Scientist: The target is a rhodanese-like domain-containing protein from the Asgard group: MSWLIEIISREDLWSKIEKGDKFKLLDVRDTPDYKREHIVGALHVLIAKMDKKNLKKLLSEDDLIITYSKDVDCPASGIAAVKLQNLGYKNVLRYRGGWQEWKNSNLPTE

The starting minibinder is: ESKEELRRRILEKANRVVERVLNDPELRERIRREALANGGVVVIEFEMEDKEGNIVEVLPYILYDEKTGEFGFFQEYSIKKRRKNQ

Structure prediction before any mutation:
Amino acid sequence: MSWLIEIISREDLWSKIEKGDKFKLLDVRDTPDYKREHIVGALHVLIAKMDKKNLKKLLSEDDLIITYSKDVDCPASGIAAVKLQNLGYKNVLRYRGGWQEWKNSNLPTE
Amino acid sequence: ESKEELRRRILEKANRVVERVLNDPELRERIRREALANGGVVVIEFEMEDKEGNIVEVLPYILYDEKTGEFGFFQEYSIKKRRKNQ
């Protein structure tokens, strides 16, 4: 079975944040990295902790969900997106540029 | 074309690319070595067009699990909308 993930660009992600679009942004980096600094509004989810029980606390199946990880070379956000699709989440995008691209662009963080 | 039709065409093309690579012993071994050097992952990039003329960048990911010796894969894409002179 082949999994197909749509990529969202930095510009489109920023546009969604700026316009106040409704979506869930998931940071799948390690806990220390998330706690130090992350993209504004991001929720933290470790891939090893992704199961339906844990995710029901954060997500509805119809949510638009966007995953990101460390940088463009890190596959973790793609792996997370596939795992979300396997769990029944229909609307999953991957922000491939990740934390490093966002930070280098001086876009909002918290 | 509908989003579902485009996604089907993307998967068909991406799956054929991955199959061609993994069914060729020389390419498969090269991919295995590259994946091991890159955290277990190799990305192959190619382009296609949707029926409206937009460029679709397709990214087949090939994963290699050193412990099992097995390959896995998933596909990604993005659409670059472009102006048509019409």
């Amino acid at each position: 079975m082949s999994w197909l993930i749509e990529i969202i660009s930095r510009e489109d992600l920023w546009s969604k944040i700026e316009k106040g679009d409704k979506f869930k942004l998931l940071d799948v980096r390690d806990t220390p990295d998330y706690k130090r600094e992350h993209i504004v509004g991001a929720l933290h989810v470790l891939i090893a902790k992704m199961d339906k029980k844990n995710l029901k606390k954060l997500l509805s199946e119809d949510d638009l969900i966007i995953t990101y990880s460390k940088d463009v070379d890190c596959p973790a956000s793609g792996i997370a997106a596939v795992k979300l699709q396997n769990l029944g989440y229909k609307n999953v995008l991957r922000y491939r540029g990740g934390w490093q691209e966002w930070k280098n662009s001086n876009l909002p963080t918290e | 074309e509908s989003k579902e039709e485009l996604r089907r065409r993307i998967l068909e093309k991406a799956n054929r690319v991955v199959e061609r690579v993994l069914n060729d012993p020389e390419l498969r071994e090269r991919i295995r070595r590259e994946a091991l050097a890159n955290g277990g992952v190799v990305v192959i990039e190619f382009e296609m067009e949707d029926k409206e003329g937009n460029i679709v960048e397709v990214l087949p990911y090939i994963l290699y699990d050193e412990k099992t010796g097995e390959f896995g894969f998933f596909q990604e894409y993005s659409i670059k909308k472009r102006r048509k002179n019409q």

Colleague: All structures and binding changes here are computed predictions, not laboratory measurements.

Scientist: Taking the starting binder as the reference, would swapping it for the Tyr77His variant improve binding?

Colleague: No, a setback is predicted. Binder Tyr77, on the third strand, lies against target Leu4, Ile5 and Glu6, hydrogen-bonds to Glu6, and pairs its backbone with Ile5 and Ile7. With the smaller histidine, the binder cannot be placed reliably.

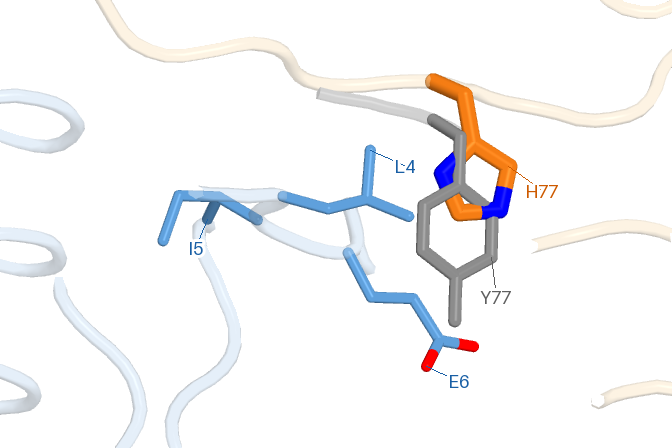
Tyr77His beside target Leu4, Ile5 and Glu6, with the old side chain gray, the new one orange and target residues blue. The close-ups each come from a single predicted structure, whose polar contacts are dashed; the discussion ignores those that don't recur across predictions.

Scientist: Does Ser78Phe sacrifice binding strength?

Colleague: No, predicted strength is preserved. Binder Ser78 touches target Ile7, and phenylalanine reaches target Ser9 as well. The extra contact brings no evident benefit, so serine stays.

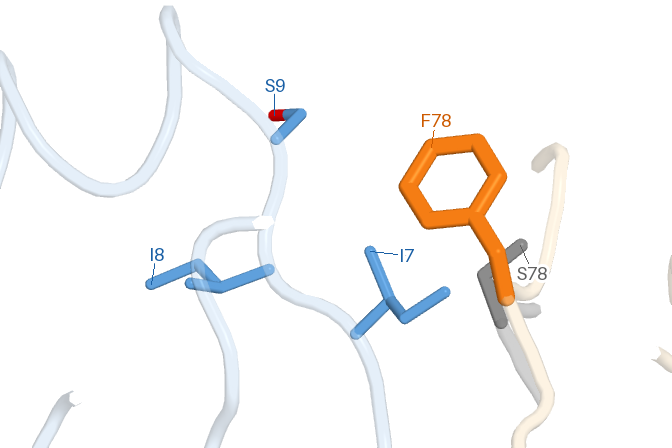
Ser78Phe with target Ile7, Ile8 and Ser9.

Scientist: Would Gln75Leu strengthen the binder's grip?

Colleague: No, it weakens the modelled grip. Binder Gln75 makes backbone hydrogen bonds with target Trp3 and Ile5 and rests against Leu4. Leucine could in principle do both, but it yields no dependable bound structure, so the loss is unexplained.

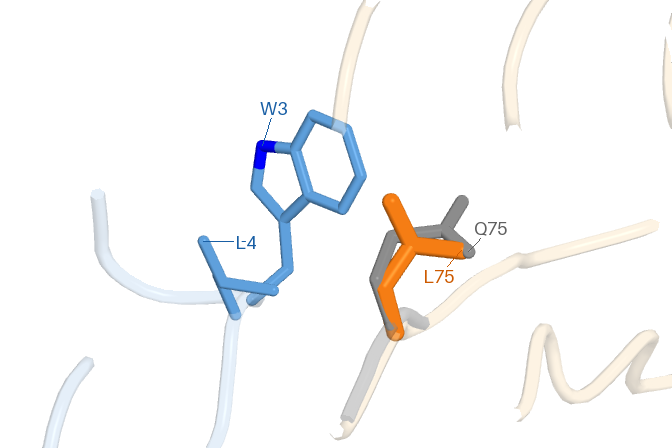
Gln75Leu with target Trp3 and Leu4.

Scientist: Does Phe74Val improve affinity?

Colleague: No, predicted affinity drops. Binder Phe74, also on the third strand, meets target Trp3 and the helix residues Gly78 and Val82. Valine leaves the docking uncertain, perhaps because it is too short to reach that helix.

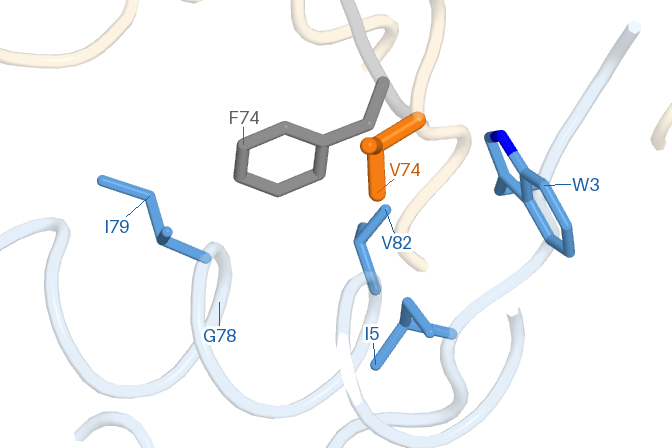
Phe74Val with target Trp3, Gly78 and Val82.

Scientist: Is Arg8Gln better, worse or the same as the reference?

Colleague: About the same, by prediction. Neither residue at this spot in the binder's first helix keeps a steady contact with the target. Binder Phe74 loses touch with target Trp3 at no apparent cost. Arginine stays.

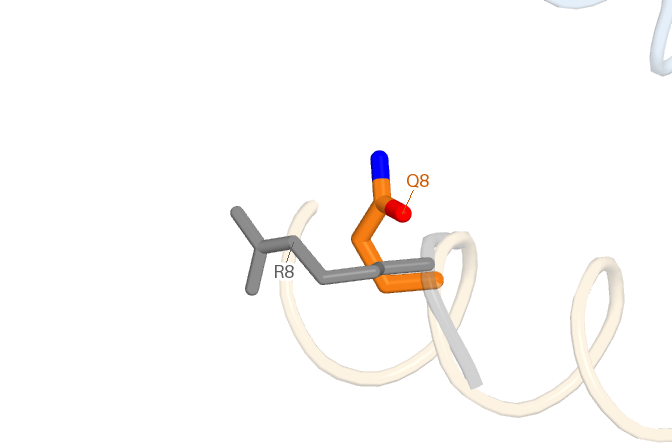
Arg8Gln, with no target residue near enough to draw.

Scientist: In which direction does Tyr77Thr push binding?

Colleague: Downward, in the prediction, and no trustworthy complex emerges. Threonine suits strands and keeps a hydroxyl, but it probably cannot match tyrosine's reach across target Leu4, Ile5 and Glu6.

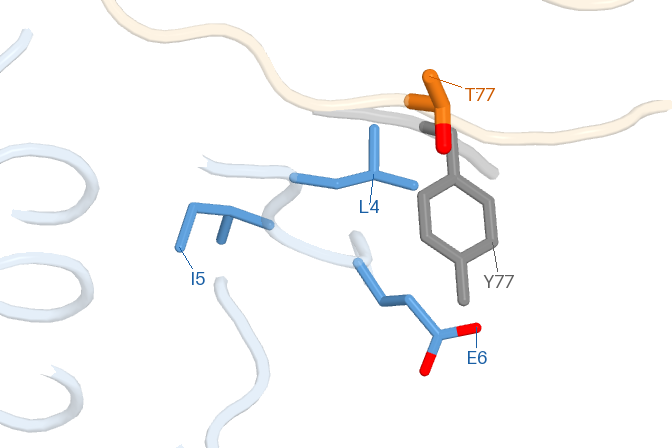
Tyr77Thr with target Leu4, Ile5 and Glu6.

Scientist: Would trading the reference for Tyr77Met be an improvement?

Colleague: No, it is a computed setback, with the binder's placement unresolved. Methionine is long and nonpolar but has neither ring nor hydroxyl. Together with histidine and threonine, it suggests that this site favors tyrosine's broad face combined with its hydrogen bond to target Glu6.

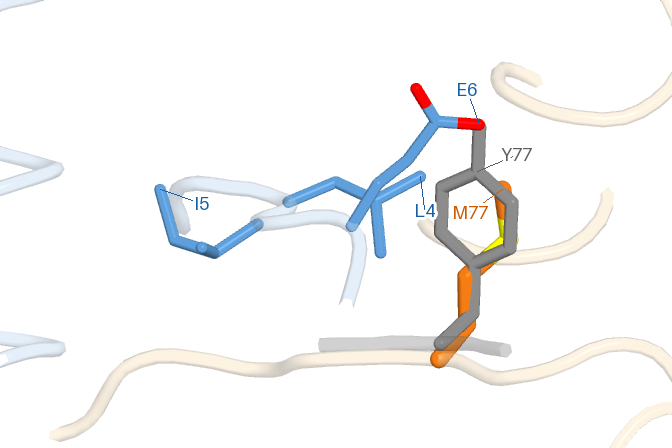
Tyr77Met with target Leu4, Ile5 and Glu6.

Scientist: Does Leu11Ile cost binding strength?

Colleague: Yes, strength is predicted to fall. Binder Leu11, in the first helix, sits against target Ser2 and Leu4. Isoleucine branches closer to the backbone, which may suit the helix or the packing less well, though there is no reliable structure to confirm that.

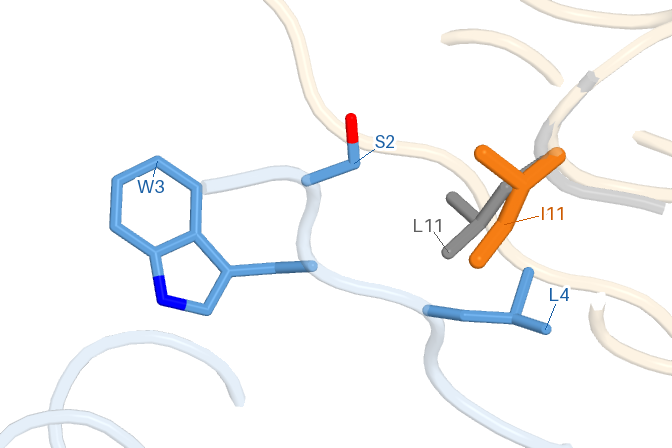
Leu11Ile with target Ser2, Trp3 and Leu4.

Scientist: Would Phe74Met tighten the hold on the target?

Colleague: No, the predicted hold loosens, and the binding arrangement becomes uncertain. As with valine, being nonpolar seems insufficient to replace the flat ring beside target Trp3, Gly78 and Val82.

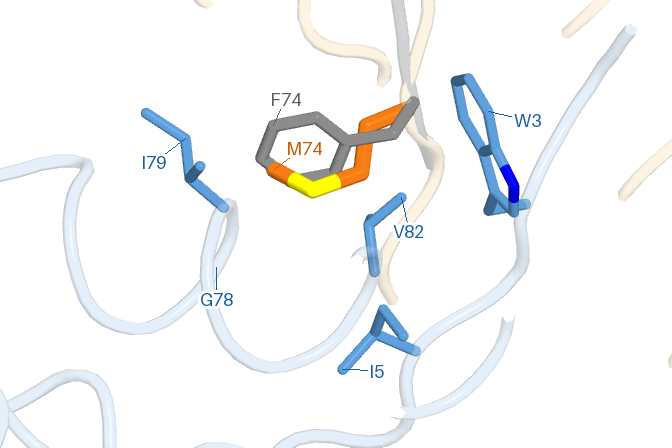
Phe74Met with target Trp3, Gly78 and Val82.

Scientist: Tell me whether Arg7Leu improves affinity.

Colleague: No, computed affinity drops. Binder Arg7 reaches from the first helix to lie against target Leu4 and hydrogen-bond to its backbone. Leucine's side chain cannot make that bond, but without a credible bound structure, the cause remains open.

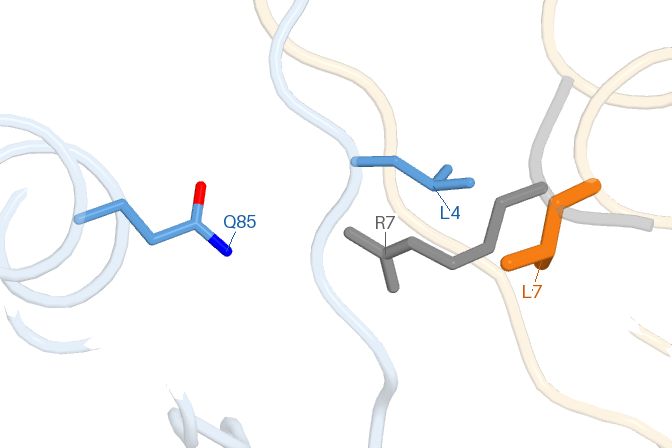
Arg7Leu with target Leu4 and Gln85.

Scientist: How does Glu76Pro compare with the reference?

Colleague: It is predicted to be worse. Binder Glu76 contacts target Ile5 and Ile7 and forms a salt bridge with Arg94. Proline gives no settled placement. It removes the charge and a backbone hydrogen-bond donor, so both the bridge and the strand's shape may suffer.

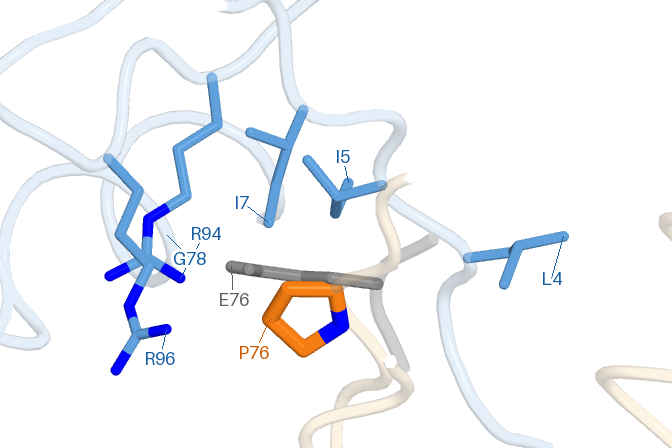
Glu76Pro with target Ile5, Ile7, Arg94 and Arg96.

Scientist: Which way does Ser78Glu move binding?

Colleague: Upward, in the prediction. Glutamate touches target Ile7 just as serine does, so the contacts do not explain the gain. Its charge may help, since phenylalanine's bulk alone does not, but it shows no salt bridge. This variant becomes the reference.

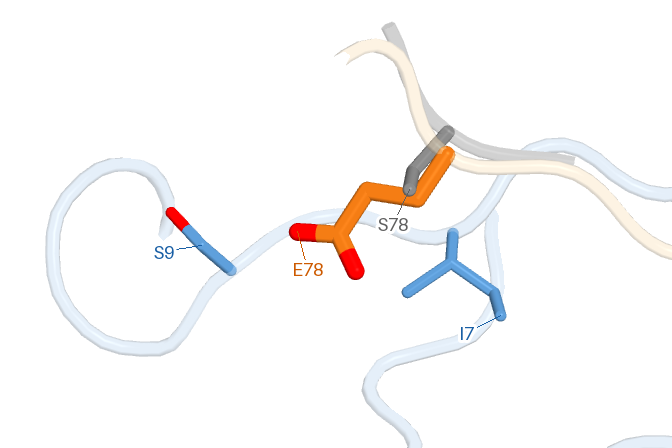
Ser78Glu with target Ile7 and Ser9.

Scientist: Would adding Gln75Ile improve on that reference?

Colleague: Yes, an improvement is predicted. Binder Ile75 keeps the backbone bonds to target Trp3 and Ile5 and restores packing against Leu4, which glutamine lacks in the Ser78Glu design. Isoleucine's early branching favors strands, which may set it apart from leucine, although that step starts from a different reference. The replacement is carried forward.

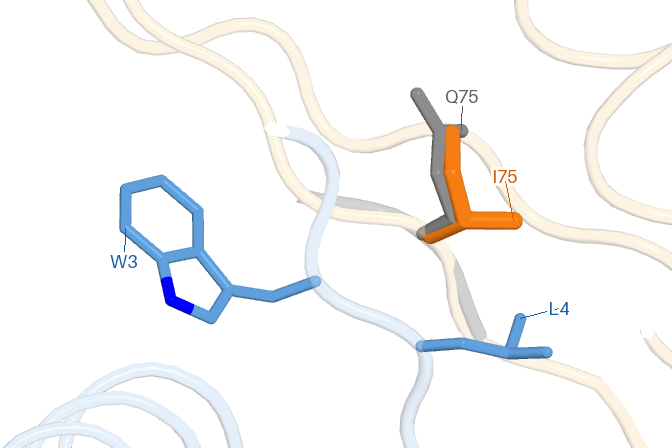
Gln75Ile with target Trp3 and Leu4.

Scientist: Does Phe74His sacrifice strength?

Colleague: No, predicted strength improves greatly. Of phenylalanine's partners, target Trp3, Gly78 and Val82, histidine keeps only Val82, so the contacts do not account for the gain. Unlike valine and methionine it retains a flat ring, and a smaller, more polar one may fit better here. It joins the reference.

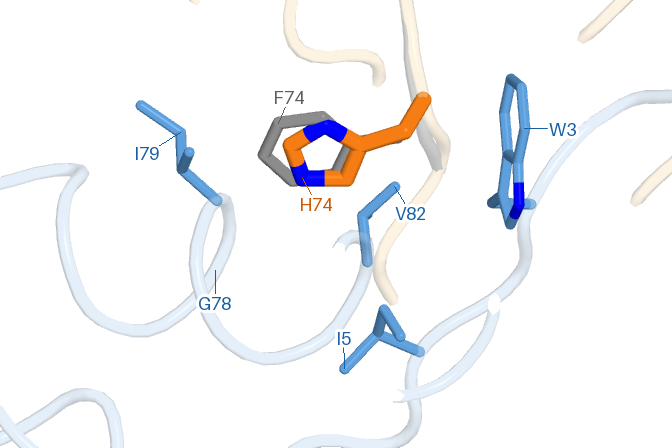
Phe74His with target Trp3, Gly78 and Val82.

Scientist: Would Phe73Met strengthen the grip?

Colleague: No, the modelled grip weakens. Either residue at this third-strand position only grazes target Trp3. Elsewhere, binder His74 gains contact with Trp3 while binder Tyr61 loses target Pro75, so Phe73 may help position its neighbors. Phenylalanine stays.

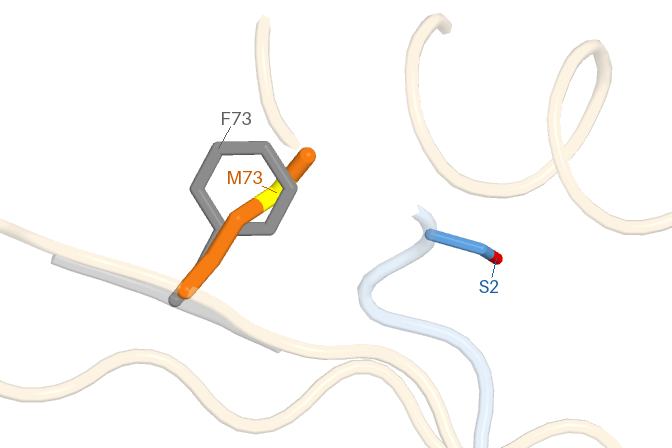
Phe73Met with target Ser2.

Scientist: Does Ile75Lys raise affinity?

Colleague: No, expected affinity drops sharply, and no convincing complex remains. Lysine puts a flexible, charged side chain where isoleucine meets nonpolar target Leu4, which may also unsettle the backbone pairing with Trp3 and Ile5. Isoleucine stays.

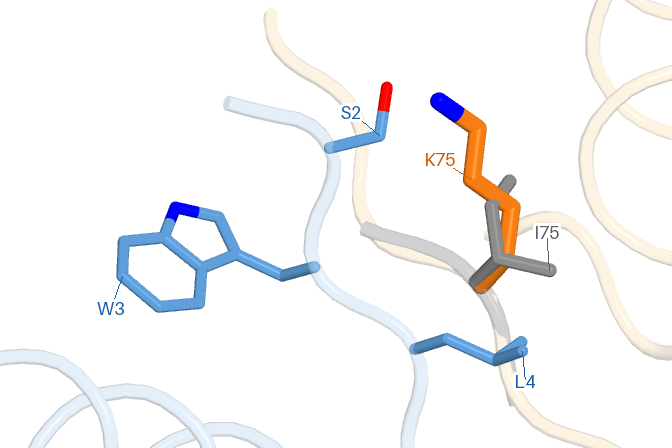
Ile75Lys with target Ser2, Trp3 and Leu4.

Scientist: Is Arg7Ile better, worse or the same for binding?

Colleague: About the same, as computed. Isoleucine still lies against target Leu4 but loses the hydrogen bond to its backbone, while binder His74 picks up target Trp3. That bond seems dispensable in this reference, so its loss may not explain the earlier leucine result. Arginine stays.

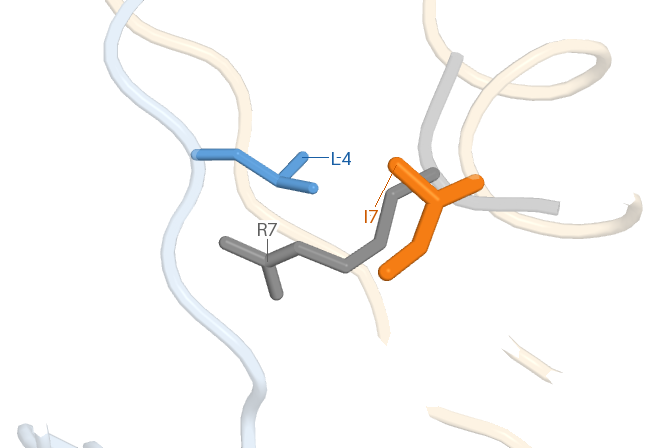
Arg7Ile with target Leu4.

Scientist: Which design is best overall?

Colleague: The Phe74His/Gln75Ile/Ser78Glu variant, which has a confidently modelled interface and is predicted to bind far better than the start: ESKEELRRRILEKANRVVERVLNDPELRERIRREALANGGVVVIEFEMEDKEGNIVEVLPYILYDEKTGEFGFHIEYEIKKRRKNQ

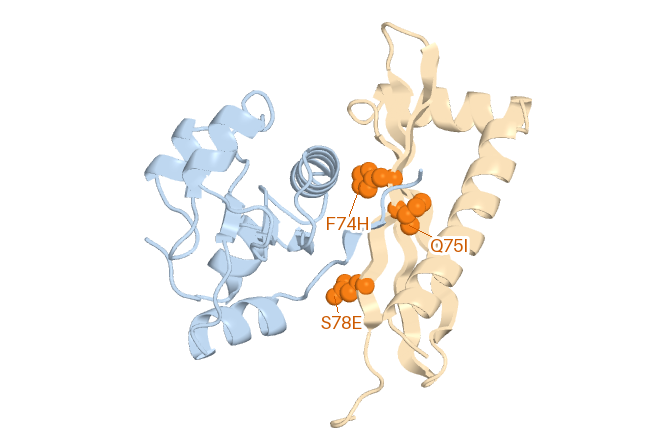
The final complex, with the target pale blue, the binder pale orange and the Phe74His/Gln75Ile/Ser78Glu side chains as orange spheres.

Scientist: What does this target want from a binder?

Colleague: The predictions favor a strand that pairs with the backbone of target Trp3, Ile5 and Ile7 through binder positions 75 and 77. Along it they favor histidine at 74 against target Val82, isoleucine at 75 against Leu4, glutamate at 76 bridging to Arg94, tyrosine at 77 bonding to Glu6, and glutamate at 78 beside Ile7.

Around that strand, binder Leu11 and either arginine or isoleucine at 7 help cover target Leu4, and binder Phe73 appears to give indirect support. Binder Lys3 forms a salt bridge with target Glu6, binder Tyr61 hydrogen-bonds to target Arg94 and Arg96, and binder Val41 and Leu63 meet target Pro75 and Ile79 respectively, though no step tests those four.

The predictions disfavor proline at 76, lysine or leucine at 75, and giving up the rings at 73, 74 or 77. Even similar side chains can fare poorly, as isoleucine at 11 and histidine at 77 do in the starting design, and extra contacts alone do not ensure stronger predicted binding.